The target is the YfcL protein from Colwelliaceae.

Target sequence: MSNNSNNSNIASNLLTSVADFYQYLDGLFDLDDTDSDTLFAGGYLRGLLSLVATKFGDESQAISSALIEEVNEKITQAKTELSPQDHAIVTNFWLKVQQRFPL

Starting nanobody, numbered sequentially along its chain: DVQLVESGGGLVQPGGSLRLSCAASGFTFSESLMGWFRQAPGKEREFIGTILVKFDKAWYAVSEKGRFTISRDNSKNTLYLQMNSLRPEDTAVYYCARGGRGFDPDSYDYWGQGTLVTVSS

The two are predicted to dock like this:
Amino acid sequence: MSNNSNNSNIASNLLTSVADFYQYLDGLFDLDDTDSDTLFAGGYLRGLLSLVATKFGDESQAISSALIEEVNEKITQAKTELSPQDHAIVTNFWLKVQQRFPL
Amino acid sequence: DVQLVESGGGLVQPGGSLRLSCAASGFTFSESLMGWFRQAPGKEREFIGTILVKFDKAWYAVSEKGRFTISRDNSKNTLYLQMNSLRPEDTAVYYCARGGRGFDPDSYDYWGQGTLVTVSS
């Protein structure tokens, strides 16, 4: 139901809770339809989020600026474990997905 | 130096199970992306699955249909492949690899020497 990027401010595909975000990320693992870069970035972010989000509440919590900042920090730290190409894939996916948060 | 050493291969009957190990050294295993591949005689290397070791998150080639499970033990720097309901078509040399993601063998920067699995009655 999303619009083109030029008109996306009327889109209704926002992710408001951590549970919504988990469902979106988990849904990427349809092996027939999802490319390898997306599976990798989605899986990586899903794992990071599971570690970070429990510090702020349960899955029904709204996605907060504090949660986003913590994920940002963990992605920055990921440079020590990911190749430059893989880090860019995760970073770009994270930047794109943040546009779907209501803040 | 990076080293990956597969073990646990052998002869198994159809319908049987086998667990392969991949002992890793020379890098931070717990922060790594790891894969399992196999190669049957005369065939190209075939992707089995990938694991994000840090998060114990794995995904698999569609052809495996839940028969194979990738896991790891960070305290032992070891990656595992559990293979169930084995068929003669699973006969191959099995490899672990580091650094890549998904199907592309060229995205992996280190490979083990492999361990042979033979499924035969």

All structures here are predictions, and every verdict on binding is computed from their interfaces rather than measured.

## Mutant 1: two hydrophobic swaps

What happens when L52I/F55L reshapes two hydrophobic side chains in the binder's CDR2?

Result: Predicted binding is much weaker, so the starting design remains the baseline. There, L52 rests on target F40, G43 and Y44, and F55 on target Y44, G47 and L48. The mutant cannot be placed reliably, and this pair alone does not separate the two effects.

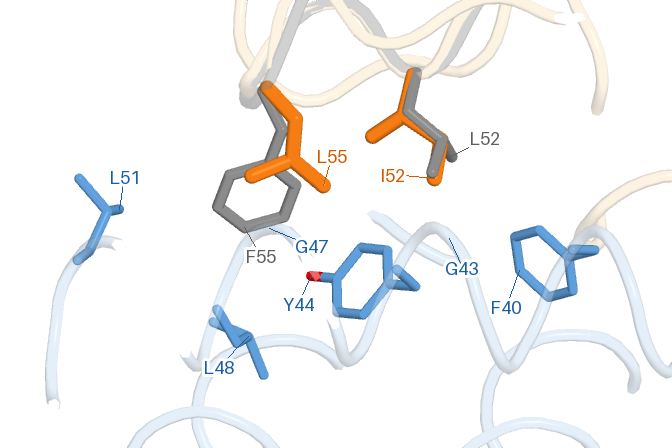
L52I/F55L overlaid on the baseline pose near target F40, Y44 and L48, with old side chains gray, new ones orange and target residues blue. Here and below, any dashes link polar atoms that lie close in one sampled model; the text goes by what most predictions agree on, which may be fewer bonds.

## Mutant 2: a hydroxyl at 55

How does CDR2 respond to F55Y, which keeps the ring and adds a hydroxyl?

Result: The modelled interaction gets weaker. Phenylalanine lies against target Y44, G47 and L48, while the tyrosine version has no dependable pose. Burying a polar group on this largely nonpolar patch may carry a cost.

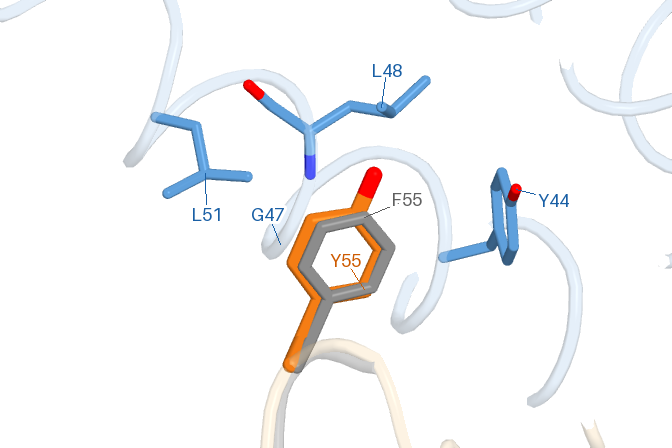
F55Y overlaid on the baseline pose beside target Y44, G47, L48 and L51.

## Mutant 3: a charge in CDR1

What does L33R do by bringing a long, positive side chain into CDR1?

Result: It scores far below the baseline. L33 touches the ring of target F40, and with arginine no convincing complex emerges. A charged group is probably a poor substitute in this hydrophobic contact.

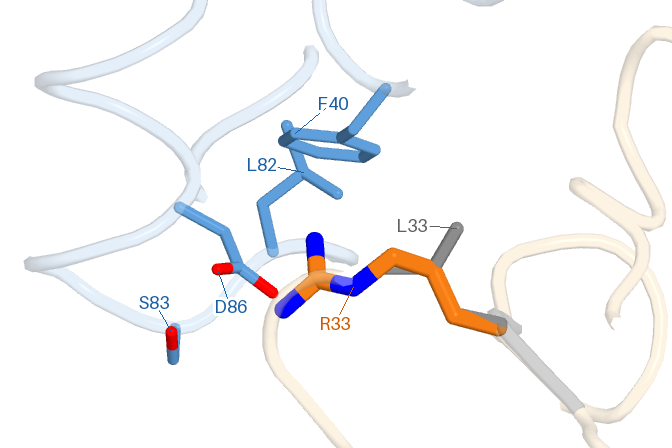
L33R on the baseline pose, with target F40, L82, S83 and D86.

## Mutant 4: a larger ring

Does more aromatic surface in CDR2, through F55W, make a difference?

Result: The mutation is predicted to be very harmful. The tryptophan's contacts are uncertain, but phenylalanine sits over target G47, between Y44 and L48. Glycine leaves a shallow hollow on a helix, and the double ring may not fit it.

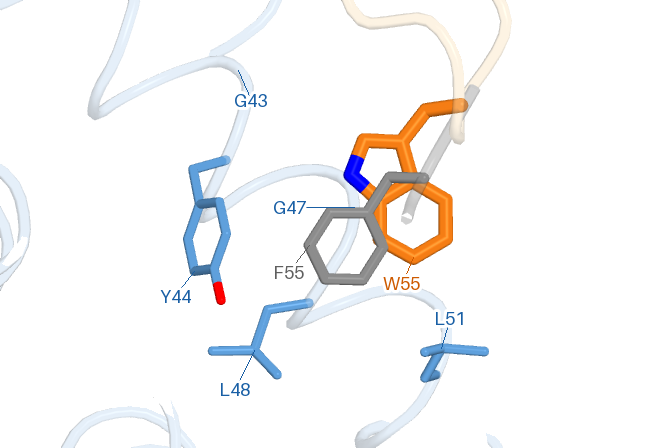
F55W with target G43, Y44, G47, L48 and L51.

## Mutant 5: two smaller side chains

What follows when L33V/F55L trims one side chain in CDR1 and another in CDR2?

Result: Predicted binding is weaker. The original residues reach target F40 and the patch around target G47, respectively. Shorter replacements may leave gaps, although the pose is uncertain and neither mutation is tested alone.

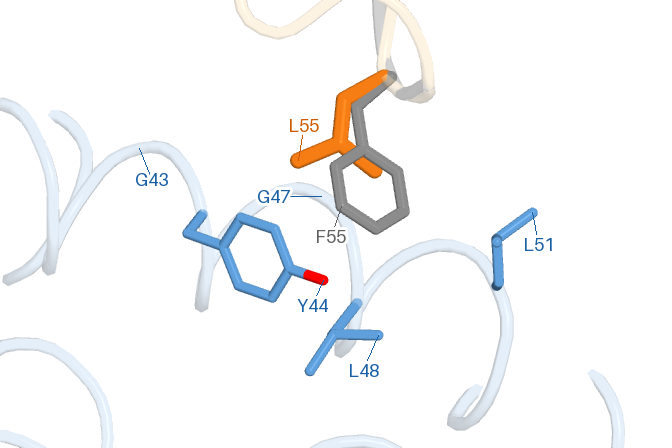
F55L superimposed on the baseline pose near target Y44, G47 and L48.

## Mutant 6: CDR2 and CDR3 together

How does L52F/R101N fare, adding a ring to CDR2 and removing a charge from CDR3?

Result: The modelled interaction gets much weaker, with no trustworthy pose. In the baseline, R101 forms salt bridges with target D37 and D86 and touches target F40 and I89. Neutral asparagine cannot make those bridges, and F52 may crowd the spot by target G43 that leucine occupies. Either could be responsible.

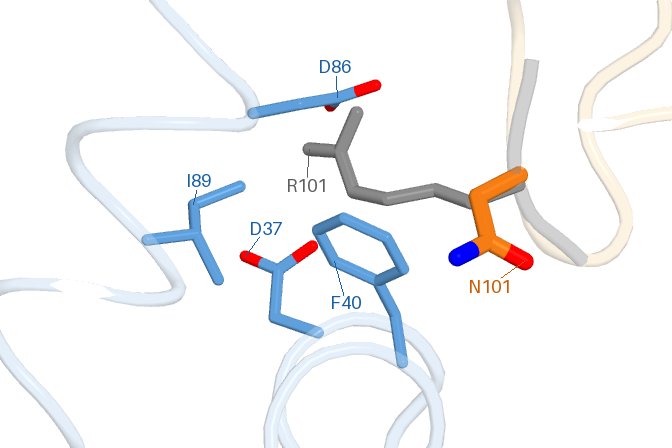
R101N overlaid on the baseline pose with target D37, F40, D86 and I89.

## Mutant 7: an isomer at 52

What does L52I do alone, moving a branch one carbon closer to the CDR2 backbone?

Result: Predicted binding is stronger, and this mutant becomes the baseline. I52 meets the same target residues, F40, G43 and Y44, while binder R101 gains a backbone hydrogen bond to target S36. The new shape may seat the binder more snugly. This also points to F55L as the likely problem in mutant 1.

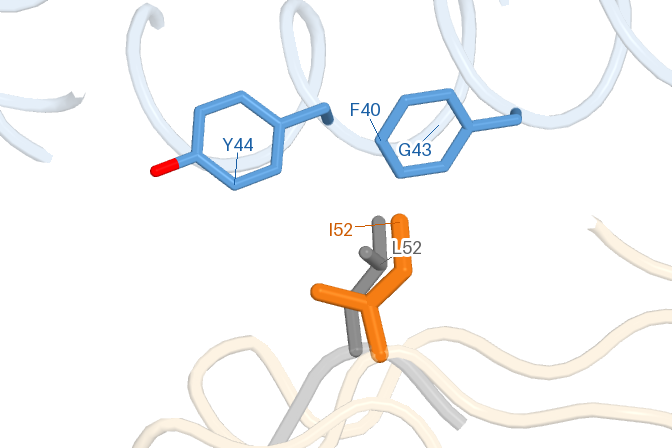
L52I with target F40, G43 and Y44.

## Mutant 8: two rings in CDR3

What should we expect from G100F/R101H, which places rings at neighbouring CDR3 positions?

Result: The pair scores far below the baseline and gives no reliable pose. G100 has no consistent target contact, whereas R101 pairs with target D37. Histidine, shorter and mostly neutral, probably loses that salt bridge, and replacing glycine could also distort the loop.

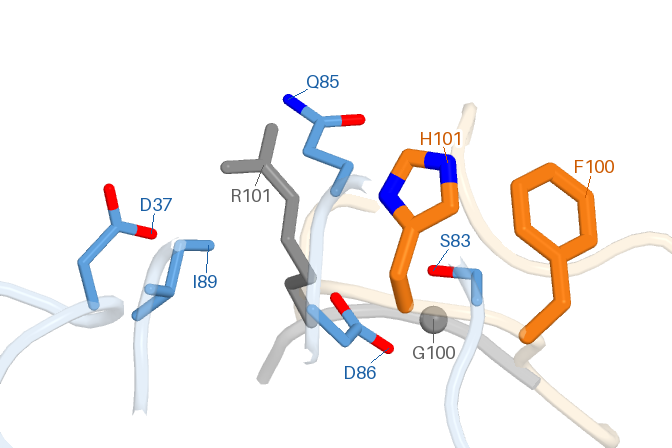
G100F/R101H on the baseline pose near target D37, Q85, D86 and I89.

## Mutant 9: tyrosine in a new setting

Does F55Y behave differently now that CDR2 carries I52?

Result: Predicted binding is much weaker. Tyrosine touches target Y44, G47, L48 and L51, just as phenylalanine does in this baseline. However, binder I52 loses target F40, and binder R101 loses its hydrogen bond to target S36. Accommodating the hydroxyl seems to disturb contacts elsewhere.

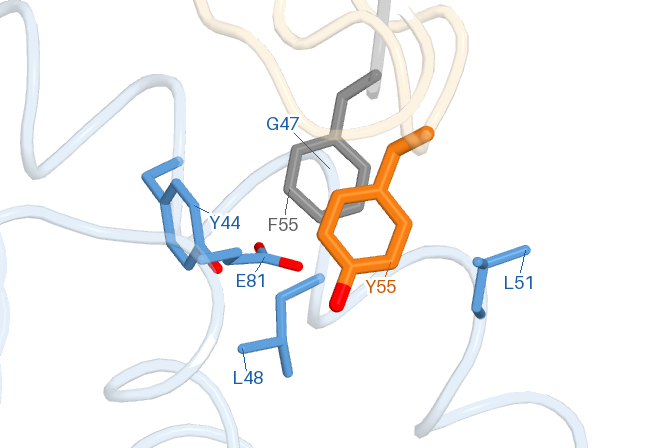
F55Y with target Y44, G47, L48, L51 and E81.

## Mutant 10: lysine at 55

What if F55K replaces the CDR2 ring with a flexible, charged chain?

Result: This is predicted to be very harmful, and the binder's placement becomes uncertain. Lysine offers no flat face to target Y44, G47, L48 and L51, and its charge probably resists burial where phenylalanine lies.

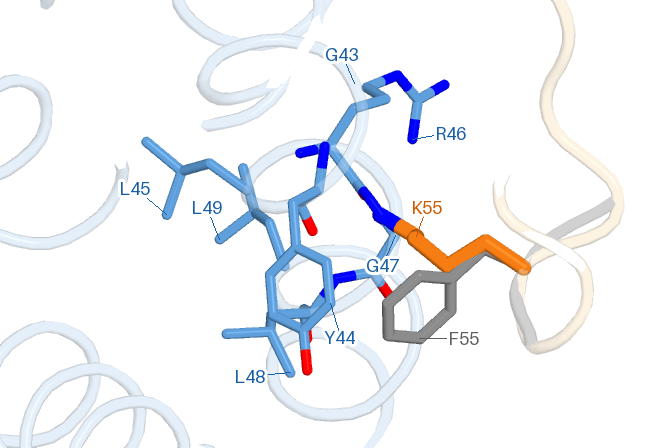
F55K superimposed on the baseline pose along target residues G43 to L49.

## Mutant 11: valine at 57

How much does K57V matter, making another CDR2 side chain short and neutral?

Result: It is predicted to be harmless but brings no clear gain, so K57 stays. Lysine touches target F29 and G43, and valine keeps only G43. Neither the charge nor this contact with F29 appears essential.

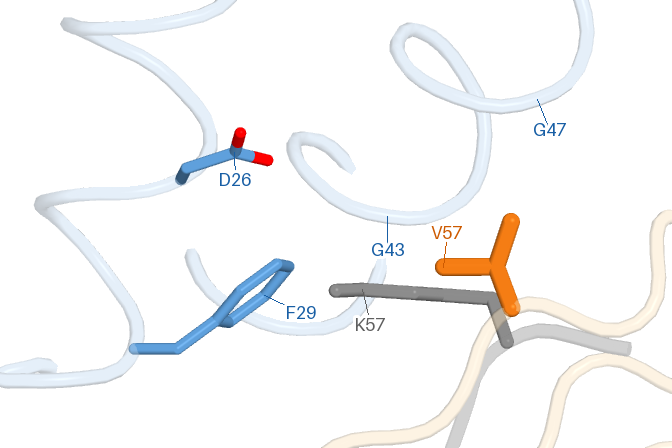
K57V with target D26, F29, G43 and G47.

## Mutant 12: arginine at 107

What comes of S107R, which makes a small CDR3 residue long and positive?

Result: The modelled interaction gets stronger, and S107R joins the baseline. Serine has no lasting target contact, while arginine just grazes target Q85 and D86. Binder R101 loses its hydrogen bond to target S36, so the contacts hardly explain the gain. Attraction to the nearby acidic residues is one possibility.

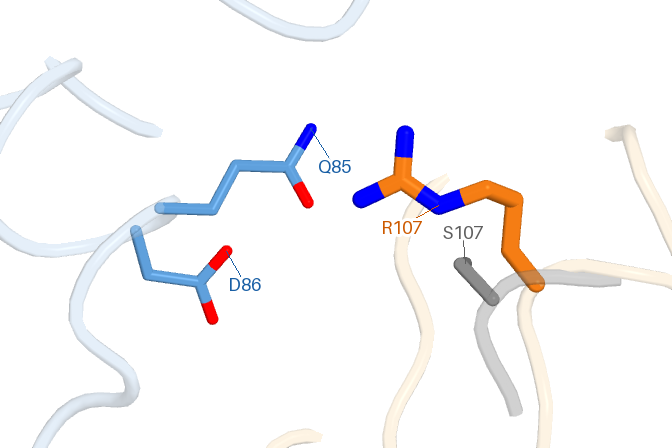
S107R with target Q85 and D86.

## Mutant 13: positions 57 and 59

What happens when K57Y/W59L adds one aromatic side chain to CDR2 and removes another?

Result: The mutant scores far below the baseline, without a dependable pose. K57 touches target F29, while W59 spans target F29, L39 and F40. Since position 57 tolerates valine, losing the broad tryptophan is the likelier cause, though tyrosine may contribute.

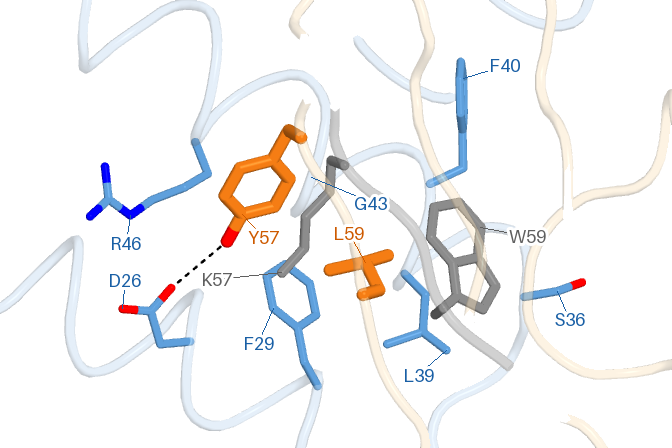
K57Y/W59L near target F29, L39, F40 and G43.

## Mutant 14: moving a charge

How does F55R/K57I fare, shifting a positive charge within CDR2?

Result: Predicted binding is much weaker, and the new contacts cannot be assigned. Arginine replaces the ring lying on target Y44, G47, L48 and L51, and isoleucine replaces the lysine by target F29. The earlier F55K and K57V results suggest that position 55 accounts for most of the loss.

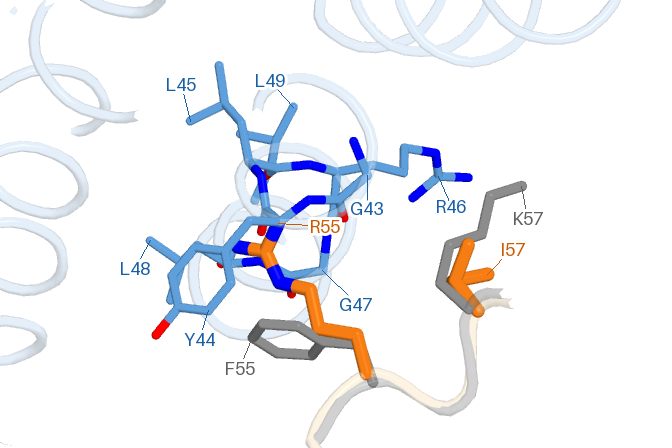
F55R/K57I overlaid on the baseline pose along target residues G43 to L49.

## Mutant 15: threonine at 52

What does I52T do, keeping the branch point in a smaller, polar CDR2 residue?

Result: The modelled interaction gets much weaker, leaving no credible pose. Isoleucine covers target F40, G43 and Y44 with hydrocarbon. Branching alone is apparently insufficient, and the site probably needs nonpolar bulk too.

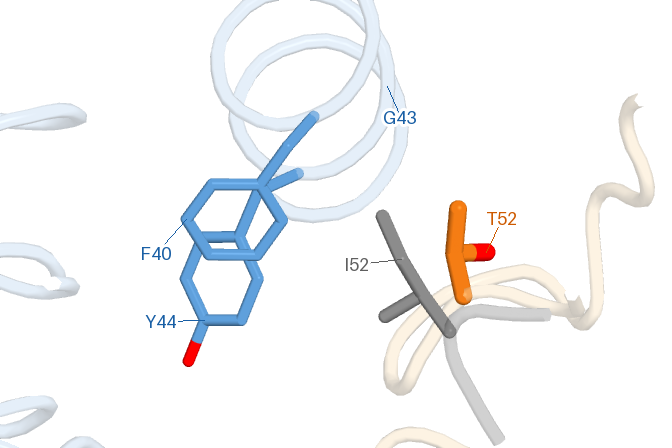
I52T on the baseline pose with target F40, G43 and Y44.

## Mutant 16: aspartate and proline

What follows from E31D/G102P, which shortens a CDR1 acid and stiffens CDR3?

Result: The pair is predicted to be harmful. D31, like E31, sits against the similarly charged target E81. G102 only brushes target S36, whereas proline reaches target F29 and L39, and the binder shifts.

Binder K57 trades target F29 for G47 and approaches the positive target R46. Binder W59 trades target L39 for G43, and binder I52 loses target F40. The rearrangement seems to cost more than the new contacts return.

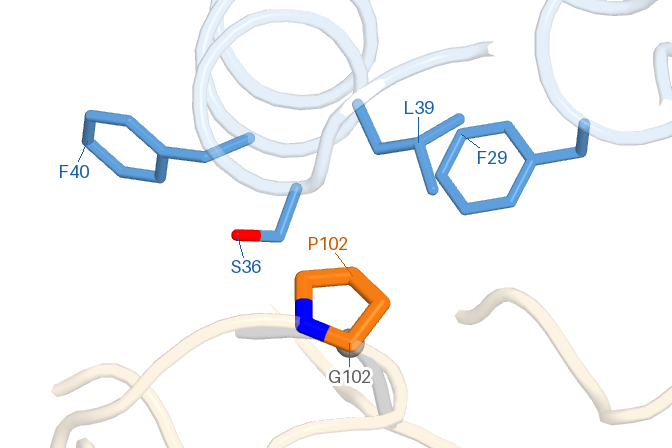
G102P with target F29, S36, L39 and F40, the baseline binder overlaid on the new pose.

## Mutant 17: a hydroxyl at 103

Does an added hydroxyl matter in CDR3, as in F103Y?

Result: Predicted binding is essentially unchanged, and F103 stays. Phenylalanine only skims target S36, and tyrosine makes no regular contact, so the hydroxyl probably has little to disturb.

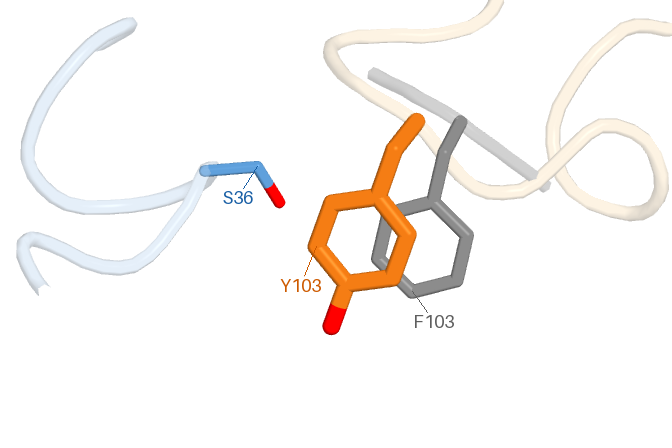
F103Y with target S36.

## Mutant 18: lysine at 101

What happens when R101K exchanges one positive CDR3 residue for another?

Result: It scores far below the baseline and cannot be positioned with confidence. Arginine bridges target D37 and D86 and leans on target F40. Lysine's single amino group may be unable to reproduce the geometry of arginine's broad, forked tip.

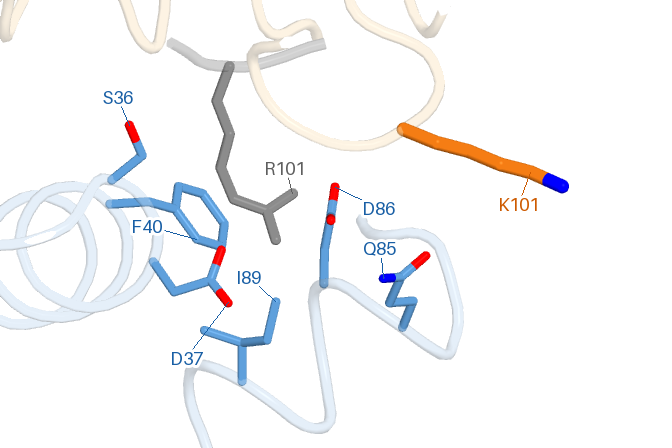
R101K superimposed on the baseline pose near target D37, F40 and D86.

## Mutant 19: aspartate and glycine

What about E31D/R101G, which shortens the CDR1 acid and removes a CDR3 side chain?

Result: The pair is predicted to be helpful, and both mutations enter the baseline. D31 stays against target E81, and G101 only lightly touches target S36, F40 and D86. Binder R107 now makes the salt bridges to target D37 and D86 and rests on target Q85. Binder F103 gains a backbone hydrogen bond to target S36 and contact with target L39.

Glycine may give the loop room to settle with R107 at the acidic site, which lysine at 101 could obstruct. Neither mutation is tested alone, however, so the gain belongs to the pair.

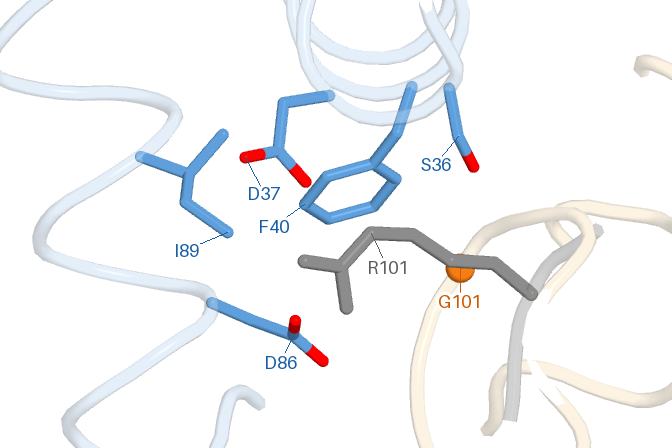
R101G with target S36, D37, F40, D86 and I89.

## What the target asks of a binder

The best design overall is mutant 19, which carries E31D/L52I/R101G/S107R. Its predicted binding is much stronger than that of the starting design, and its interface is modelled with confidence.

Final sequence: DVQLVESGGGLVQPGGSLRLSCAASGFTFSDSLMGWFRQAPGKEREFIGTIIVKFDKAWYAVSEKGRFTISRDNSKNTLYLQMNSLRPEDTAVYYCARGGGGFDPDRYDYWGQGTLVTVSS

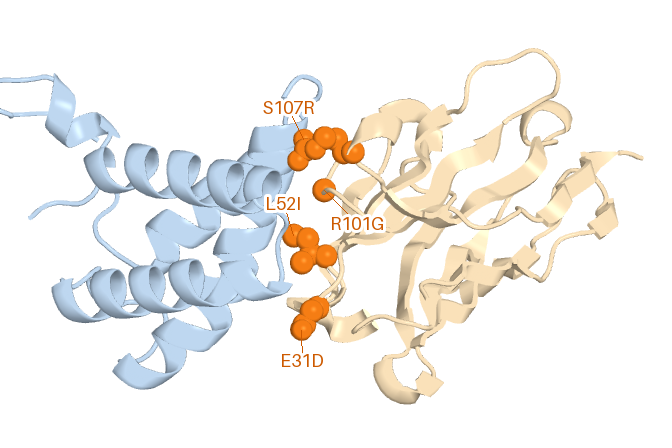
The final complex, with the target pale blue, the binder pale orange and the side changes E31D/L52I/R101G/S107R marked by orange spheres.

The predictions favor a closely fitted hydrophobic surface against the target's helical face from F40 to L51. Binder position 55 does best with phenylalanine: every mutant with a smaller, larger, more polar or charged residue there scores lower. Position 52 prefers isoleucine to leucine and strongly disfavors threonine. Binder L33 and W59 add cover around target F40 and appear worth keeping, although the evidence for W59 comes from a double mutant.

The predictions also favor a CDR3 arginine that reaches target D37 and D86. In the final design this is R107, accompanied by glycine at 101, whereas lysine at 101 is strongly disfavored. Binder K54 supplies another salt bridge, to target E81, but goes untested.

Positions 57 and 103 tolerate the single mutations tried, though F103 is tested before it gains its closer contacts. What the predictions advise against is charge or polarity in the hydrophobic centre, removing R101 with no other arginine to take over and, more tentatively, proline at 102.